Student: The target is the bacterial divalent-cation tolerance protein CutA: MSDVSMVFVTAGSEEEAMKIGRKLVEERLVACVNLVPGIRSVYWWKDVIQQEEEWWLIMKTKSALFGALQARIRQLHTYEVPEIVSIPIDRGLPEYLQWVLQNTVDASSGQE

The starting nanobody, numbered sequentially, is: EVQLVESGGGLVQAGGSLRLSCVASGISISNDLMAWYRQPPGNERDWVATIEGKYKYYADSVKGRFTVSRDNAKNTLYLQMNSLEPEDTATYYCWDDNYRIWGQGTLVTVSS

Modelled complex:
Amino acid sequence: MSDVSMVFVTAGSEEEAMKIGRKLVEERLVACVNLVPGIRSVYWWKDVIQQEEEWWLIMKTKSALFGALQARIRQLHTYEVPEIVSIPIDRGLPEYLQWVLQNTVDASSGQE
Amino acid sequence: EVQLVESGGGLVQAGGSLRLSCVASGISISNDLMAWYRQPPGNERDWVATIEGKYKYYADSVKGRFTVSRDNAKNTLYLQMNSLEPEDTATYYCWDDNYRIWGQGTLVTVSS
């Protein structure tokens, strides 16, 4: 298991997806964001199946940053309960994974 | 009643220091992801620092100059700000991610 995770977020529009993605990269909470248009979301809401067209943000970051990252996304996102999930990257091109670590903020451990 | 109250802001010369406090009431912050954000005049609210467990994360612009800390006995989050620059001028807000609440903010003005 590497120290890098993929993080997935769903947004309702290109404008919102880009705004969230740019801010997270600028703050170095993620190394990069891929925006995927044209996803179809199907889900139950109040006993009715809903269908929506949405955008998918696919991000790469340090696994340890997930807490800080999800907190920031919740503040930037217009949804009350946005989809925010992560999967650890098992293996990747070493130079790419190192690039992800180098382009995201470092943790300072526990000292006051 | 549940609230966060920031204090410690004020006018300071460039190169100076301030310590901001965020006192929580009605909740315990001891196990929460807590963060500081700032809003420069006429701009969006930017991420400054996060504390989660023993780990602390900082935006590049403040790394090495600011320190976030928590005193569980006083139910208080702190931001120690050293080597202040005019670009640090902003209203500073604390955030508790578990309860999803903001403080009212405290203004920091750094003069050159």

Tutor: Every structure and binding effect here comes from computation, not measurement.

Student: What does L33G+R100V do to the binder?

Tutor: L33 in CDR1 rests against the target's helical G67, and R100 in CDR3 lies against its R74, positive beside positive. Predicted binding is greatly reduced, with no reliable pose. Either mutation could be responsible.

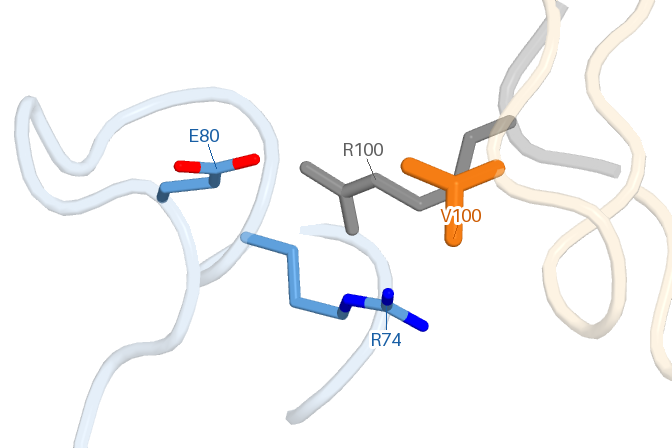
R100V near target R74 and E80, with the old side chain gray, the new one orange and target residues blue. Only one of the repeated predictions is pictured each time, with dashes for its possible hydrogen bonds; only those that persist from model to model count as bonds in the text.

Student: What about Y57E+W95T?

Tutor: Y57 in CDR2 hydrogen-bonds to the target's A64 backbone and touches L65, V105, D106 and A107. W95 in CDR3 rests on target Q75. The pair ranks far worse and has no dependable placement. Losing two aromatic rings probably removes too much packing.

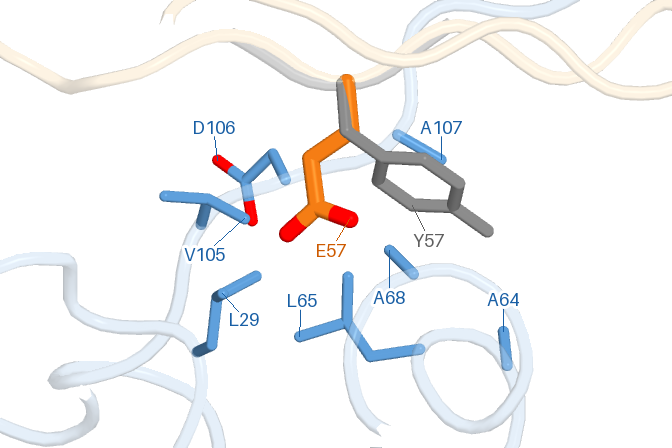
Y57E laid onto the earlier pose, near target L65, V105 and D106.

Student: And K56Q?

Tutor: K56 in CDR2 pairs backbone to backbone with S108 in a target loop, and hydrogen-bonds to the Q111 backbone. Predicted binding is essentially unchanged. Glutamine keeps only the S108 bond, so the Q111 bond seems dispensable.

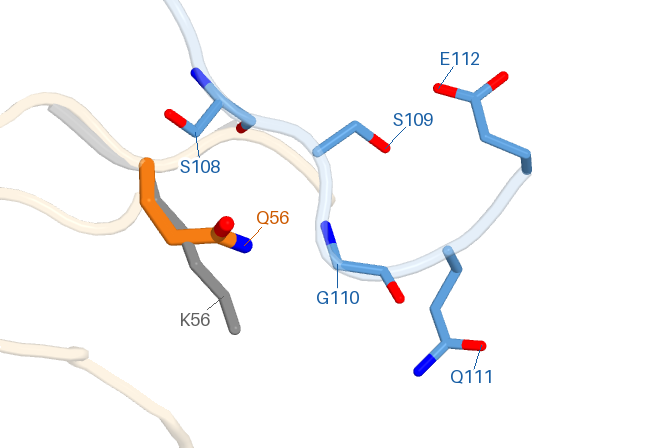
K56Q beside target S108 through E112.

Student: How does K56L compare?

Tutor: It replaces the same lysine, with its bonds to S108 and Q111. Computed binding goes up, making this the best design so far. Leucine keeps the S108 bond and packs against S108 and G110, although binder Y55 loses touch with S109. Nonpolar packing seems to suit this loop.

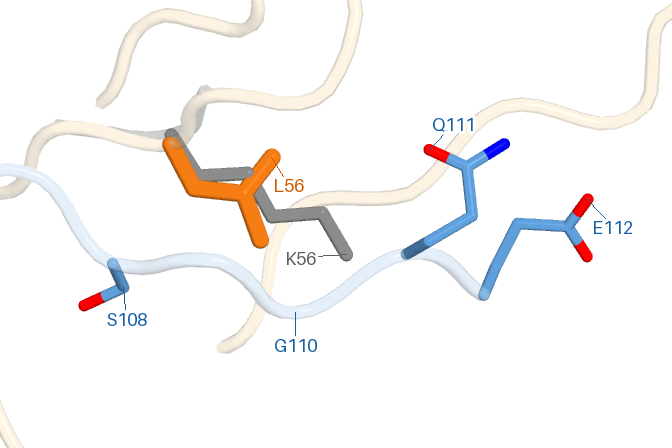
K56L beside target S108, G110 and Q111.

Student: With L56 carried forward, what does L33V do?

Tutor: It shortens the side chain resting on target G67. The predicted effect is strongly negative, and no convincing pose emerges. Glycine has no side chain to meet the binder halfway, so leucine's reach may be needed.

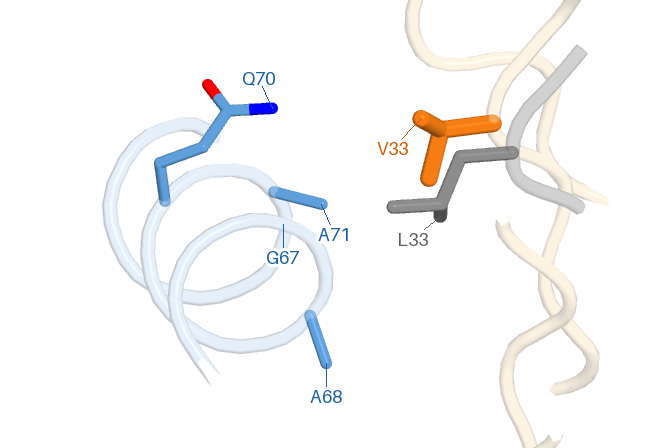
L33V near target G67, A68 and A71.

Student: What about L33Y+R100Y?

Tutor: Tyrosines replace the residues touching target G67 and R74. Predicted binding is much weaker, and the pose is uncertain. A ring might crowd the helix at G67, but the two mutations cannot be separated.

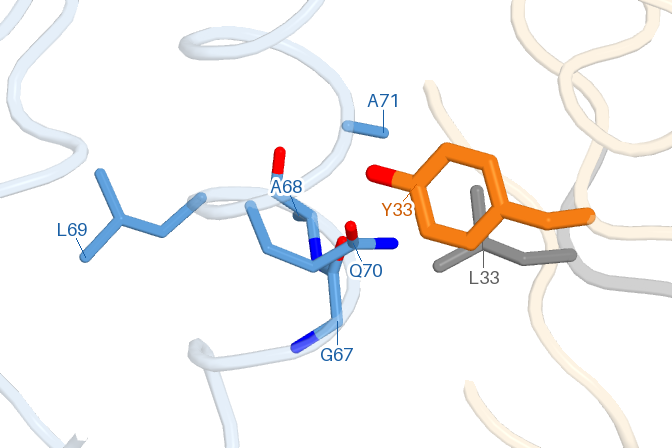
L33Y near target G67 through A71.

Student: What happens with E52H?

Tutor: E52 in CDR2 only grazes the target's A64, G67 and A68. Computed binding goes down sharply. Histidine just brushes G67, and these faint contacts don't explain the drop.

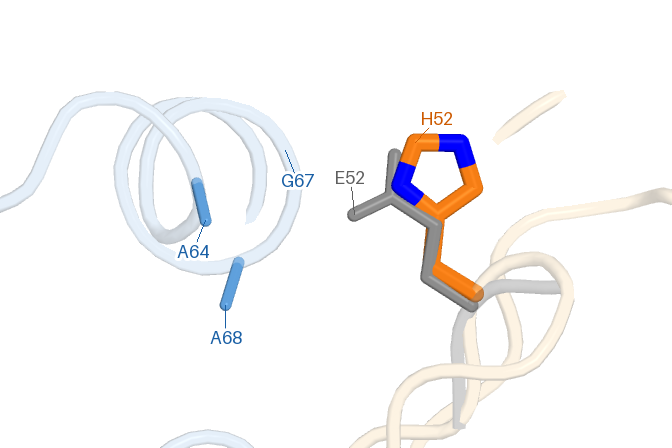
E52H near target A64, G67 and A68.

Student: And Y57F+R100P?

Tutor: Y57 bonds to the target's A64 backbone and packs around L65 and V105, while R100 sits against R74. Predicted binding is improved, giving a new best design so far. F57 loses the hydrogen bond but packs on A64, L65, V105 and A107, and P100 still touches R74. The ring may suit this largely nonpolar patch, and proline may relieve charge repulsion, but neither is isolated.

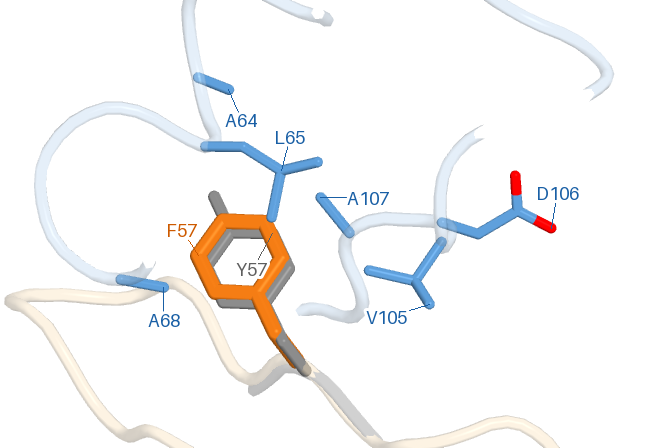
Y57F among target A64, L65, V105 and A107.

Student: Building on that, what does F57A do?

Tutor: It removes the ring lying against the target's A64, L65, V105 and A107. The design ranks far worse, without a trustworthy pose. A methyl group probably cannot bridge the helix and loop as the ring does.

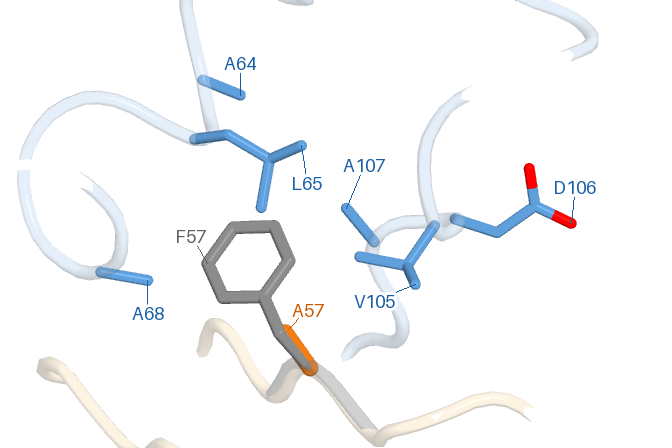
F57A laid onto the earlier pose, near target A64, L65 and V105.

Student: What about Y55R+F57E?

Tutor: Y55 in CDR2 touches target A107, and F57 covers the neighboring patch. The predicted effect is heavily negative, with no clear placement. Charges plausibly fit this surface poorly, and glutamate could repel target D106, though either mutation might be enough.

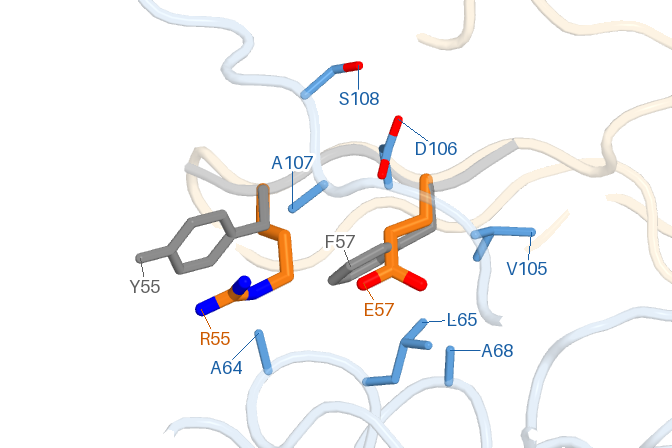
Y55R+F57E laid onto the earlier pose, near target L65, D106 and A107.

Student: How about L56H+Y58L?

Tutor: L56 bonds to the target's S108 backbone and now packs along S108, S109 and G110. Y58, also in CDR2, hardly reaches target V105. The ranking is about the same, so neither is kept. H56 retains the backbone pairing, adds another bond to S108 and touches G110, perhaps offsetting lost packing. L58 stays peripheral.

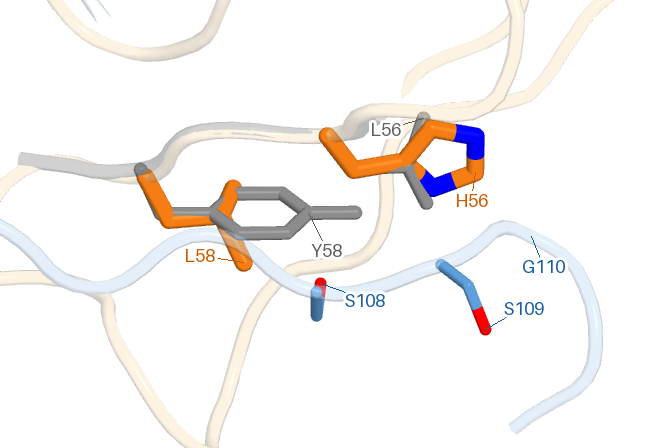
L56H+Y58L with target S108, S109 and G110.

Student: And K54L?

Tutor: K54 in CDR2 pairs its backbone with that of target G110. Computed binding holds about level, and K54 stays. Leucine makes the same bond, which probably explains the tolerance. Elsewhere, binder E44 gains a salt bridge to target K23, without evident benefit.

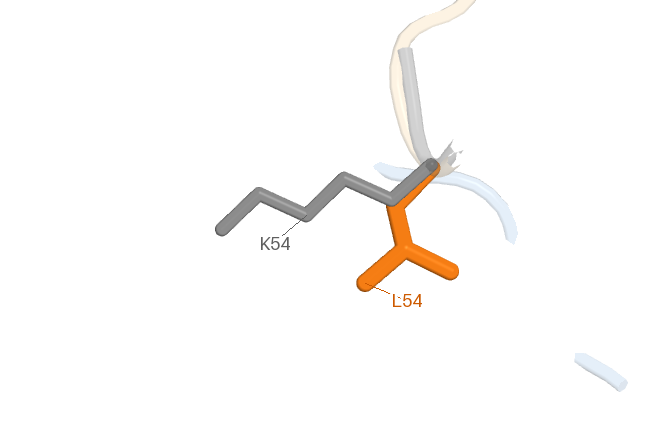
K54L, with no target residue close enough to be drawn.

Student: What about K54L+D97S?

Tutor: Besides K54's bond to G110, this involves D97 in CDR3, which hydrogen-bonds to target Q70, touches A71, and holds R74 by a salt bridge and a backbone hydrogen bond. Predicted binding is far weaker. L54 keeps its bond and binder W95 picks up A71, but S97 retains only the backbone bond to R74. Since K54L alone is neutral, losing aspartate's charge and contacts is the likely cause.

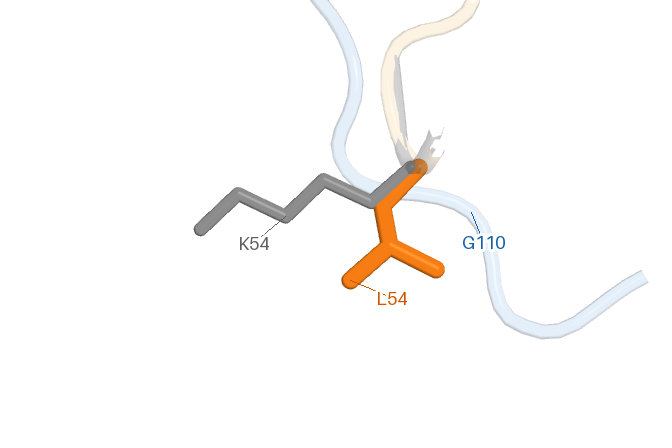
K54L beside target G110.

Student: What does E52D+L56I do?

Tutor: E52 skims the target's A64, G67 and A68, and L56 lies along S108 to G110. The pair ranks better and becomes the best design so far. D52 barely meets G67 and A68, while I56 keeps the S108 bond and packs on S109 and G110. Binder Y55 gains contact with A64, and F57 with D106. CDR2 may settle more snugly, though neither mutation can claim the credit alone.

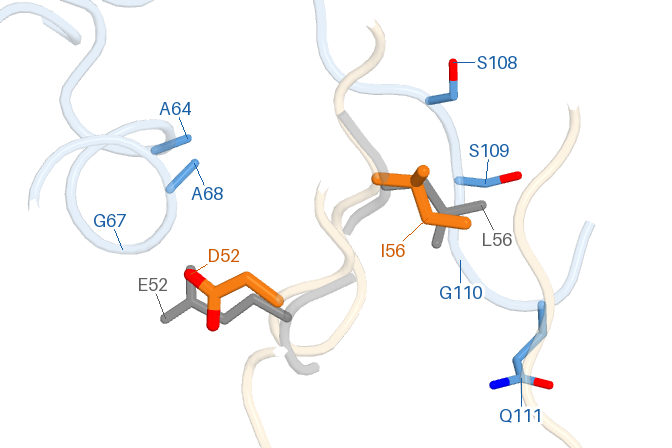
E52D+L56I near target A64, G67, A68 and S108 through Q111.

Student: From there, what about Y55L?

Tutor: Y55 now touches the target's A64 and A107. Predicted binding is about unchanged, and tyrosine stays. Leucine reaches both alanines, suggesting that nonpolar bulk is sufficient.

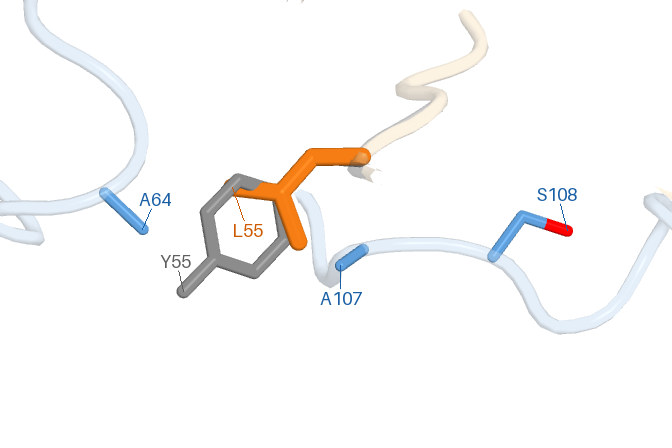
Y55L near target A64, A107 and S108.

Student: And Y55K?

Tutor: It replaces the same ring against A64 and A107. Computed binding goes down steeply, leaving no credible pose. Tyrosine and leucine can both cover the alanines, whereas lysine probably brings a charge with no partner.

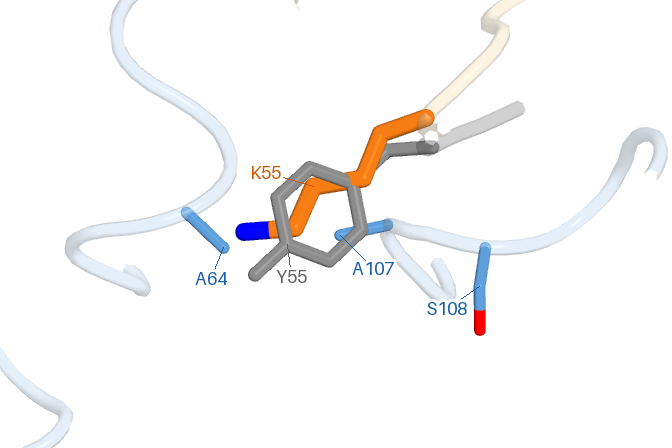
Y55K near target A64, A107 and S108.

Student: What happens with I56T+F57Y?

Tutor: I56 bonds to target S108 and packs on S109 and G110, while F57 contacts A64, L65 and V105 through A107. The design ranks much worse. T56 keeps the bond but loses the packing, Y57 restores the hydrogen bond to A64, and binder Y55 loses its A64 contact. Packing may be worth more here than added hydroxyls, though their separate effects are unknown.

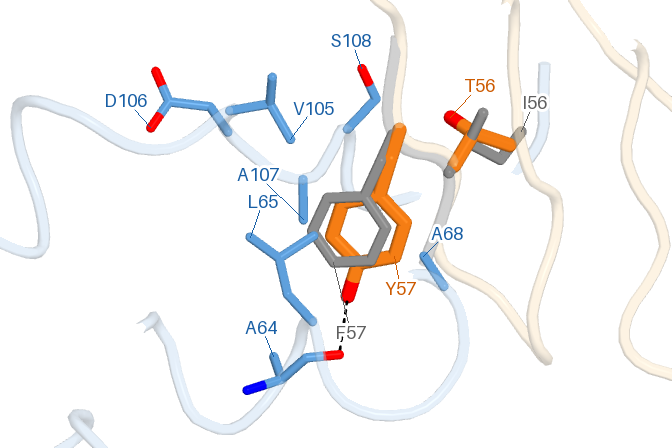
I56T+F57Y near target A64, L65, V105 and S108.

Student: What about L33S+P100D?

Tutor: L33 rests on target G67, and P100 on R74. Predicted binding is sharply reduced. S33 makes no lasting contact, and D100 scarcely reaches R74 despite the opposite charge. Binder W95 shifts from Q75 to A71 and R74, and D97 loses its A71 contact and backbone bond to R74. Shortening L33 fits the valine result, but losing proline may also unsettle CDR3.

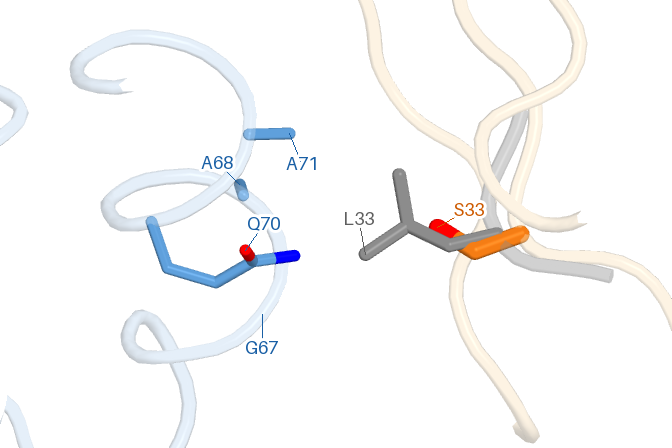
L33S near target G67, A68 and A71.

Student: Which design is best overall?

Tutor: The one carrying E52D+K56I+Y57F+R100P. It ranks far better than the start and has a confidently predicted interface: EVQLVESGGGLVQAGGSLRLSCVASGISISNDLMAWYRQPPGNERDWVATIDGKYIFYADSVKGRFTVSRDNAKNTLYLQMNSLEPEDTATYYCWDDNYPIWGQGTLVTVSS

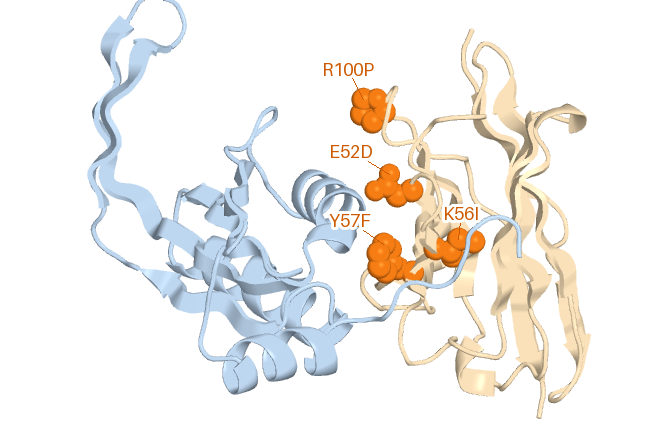
The final complex, with the target pale blue, the binder pale orange and side chains that differ from the start as orange spheres.

Student: What does this target want from a binder?

Tutor: The predictions favor nonpolar packing where the target's A64 and L65 meet its V105 to G110 loop. That means a ring at binder position 57, tyrosine or leucine at 55, and isoleucine or leucine at 56, with backbone bonds from 54 and 56 to the loop. Along the helix, they favor leucine at 33 against G67, aspartate at 97 against R74 and, less certainly, proline at 100. Aspartate at 52 belongs to the best design, but its contribution is unclear.

The binder's framework also contributes modelled contacts, none of them varied here. Y37 and W102 join CDR3's W95 on target Q75, W47 covers E27, L29 and V105, and D46, D60 and K63 form salt bridges with K23, R28 and D106, respectively.

The predictions argue against shrinking 57, putting positive charge at 55 or histidine at 52, and giving up D97 or L33. Acidic residues at 57 also look unpromising, though they appear only in paired mutations.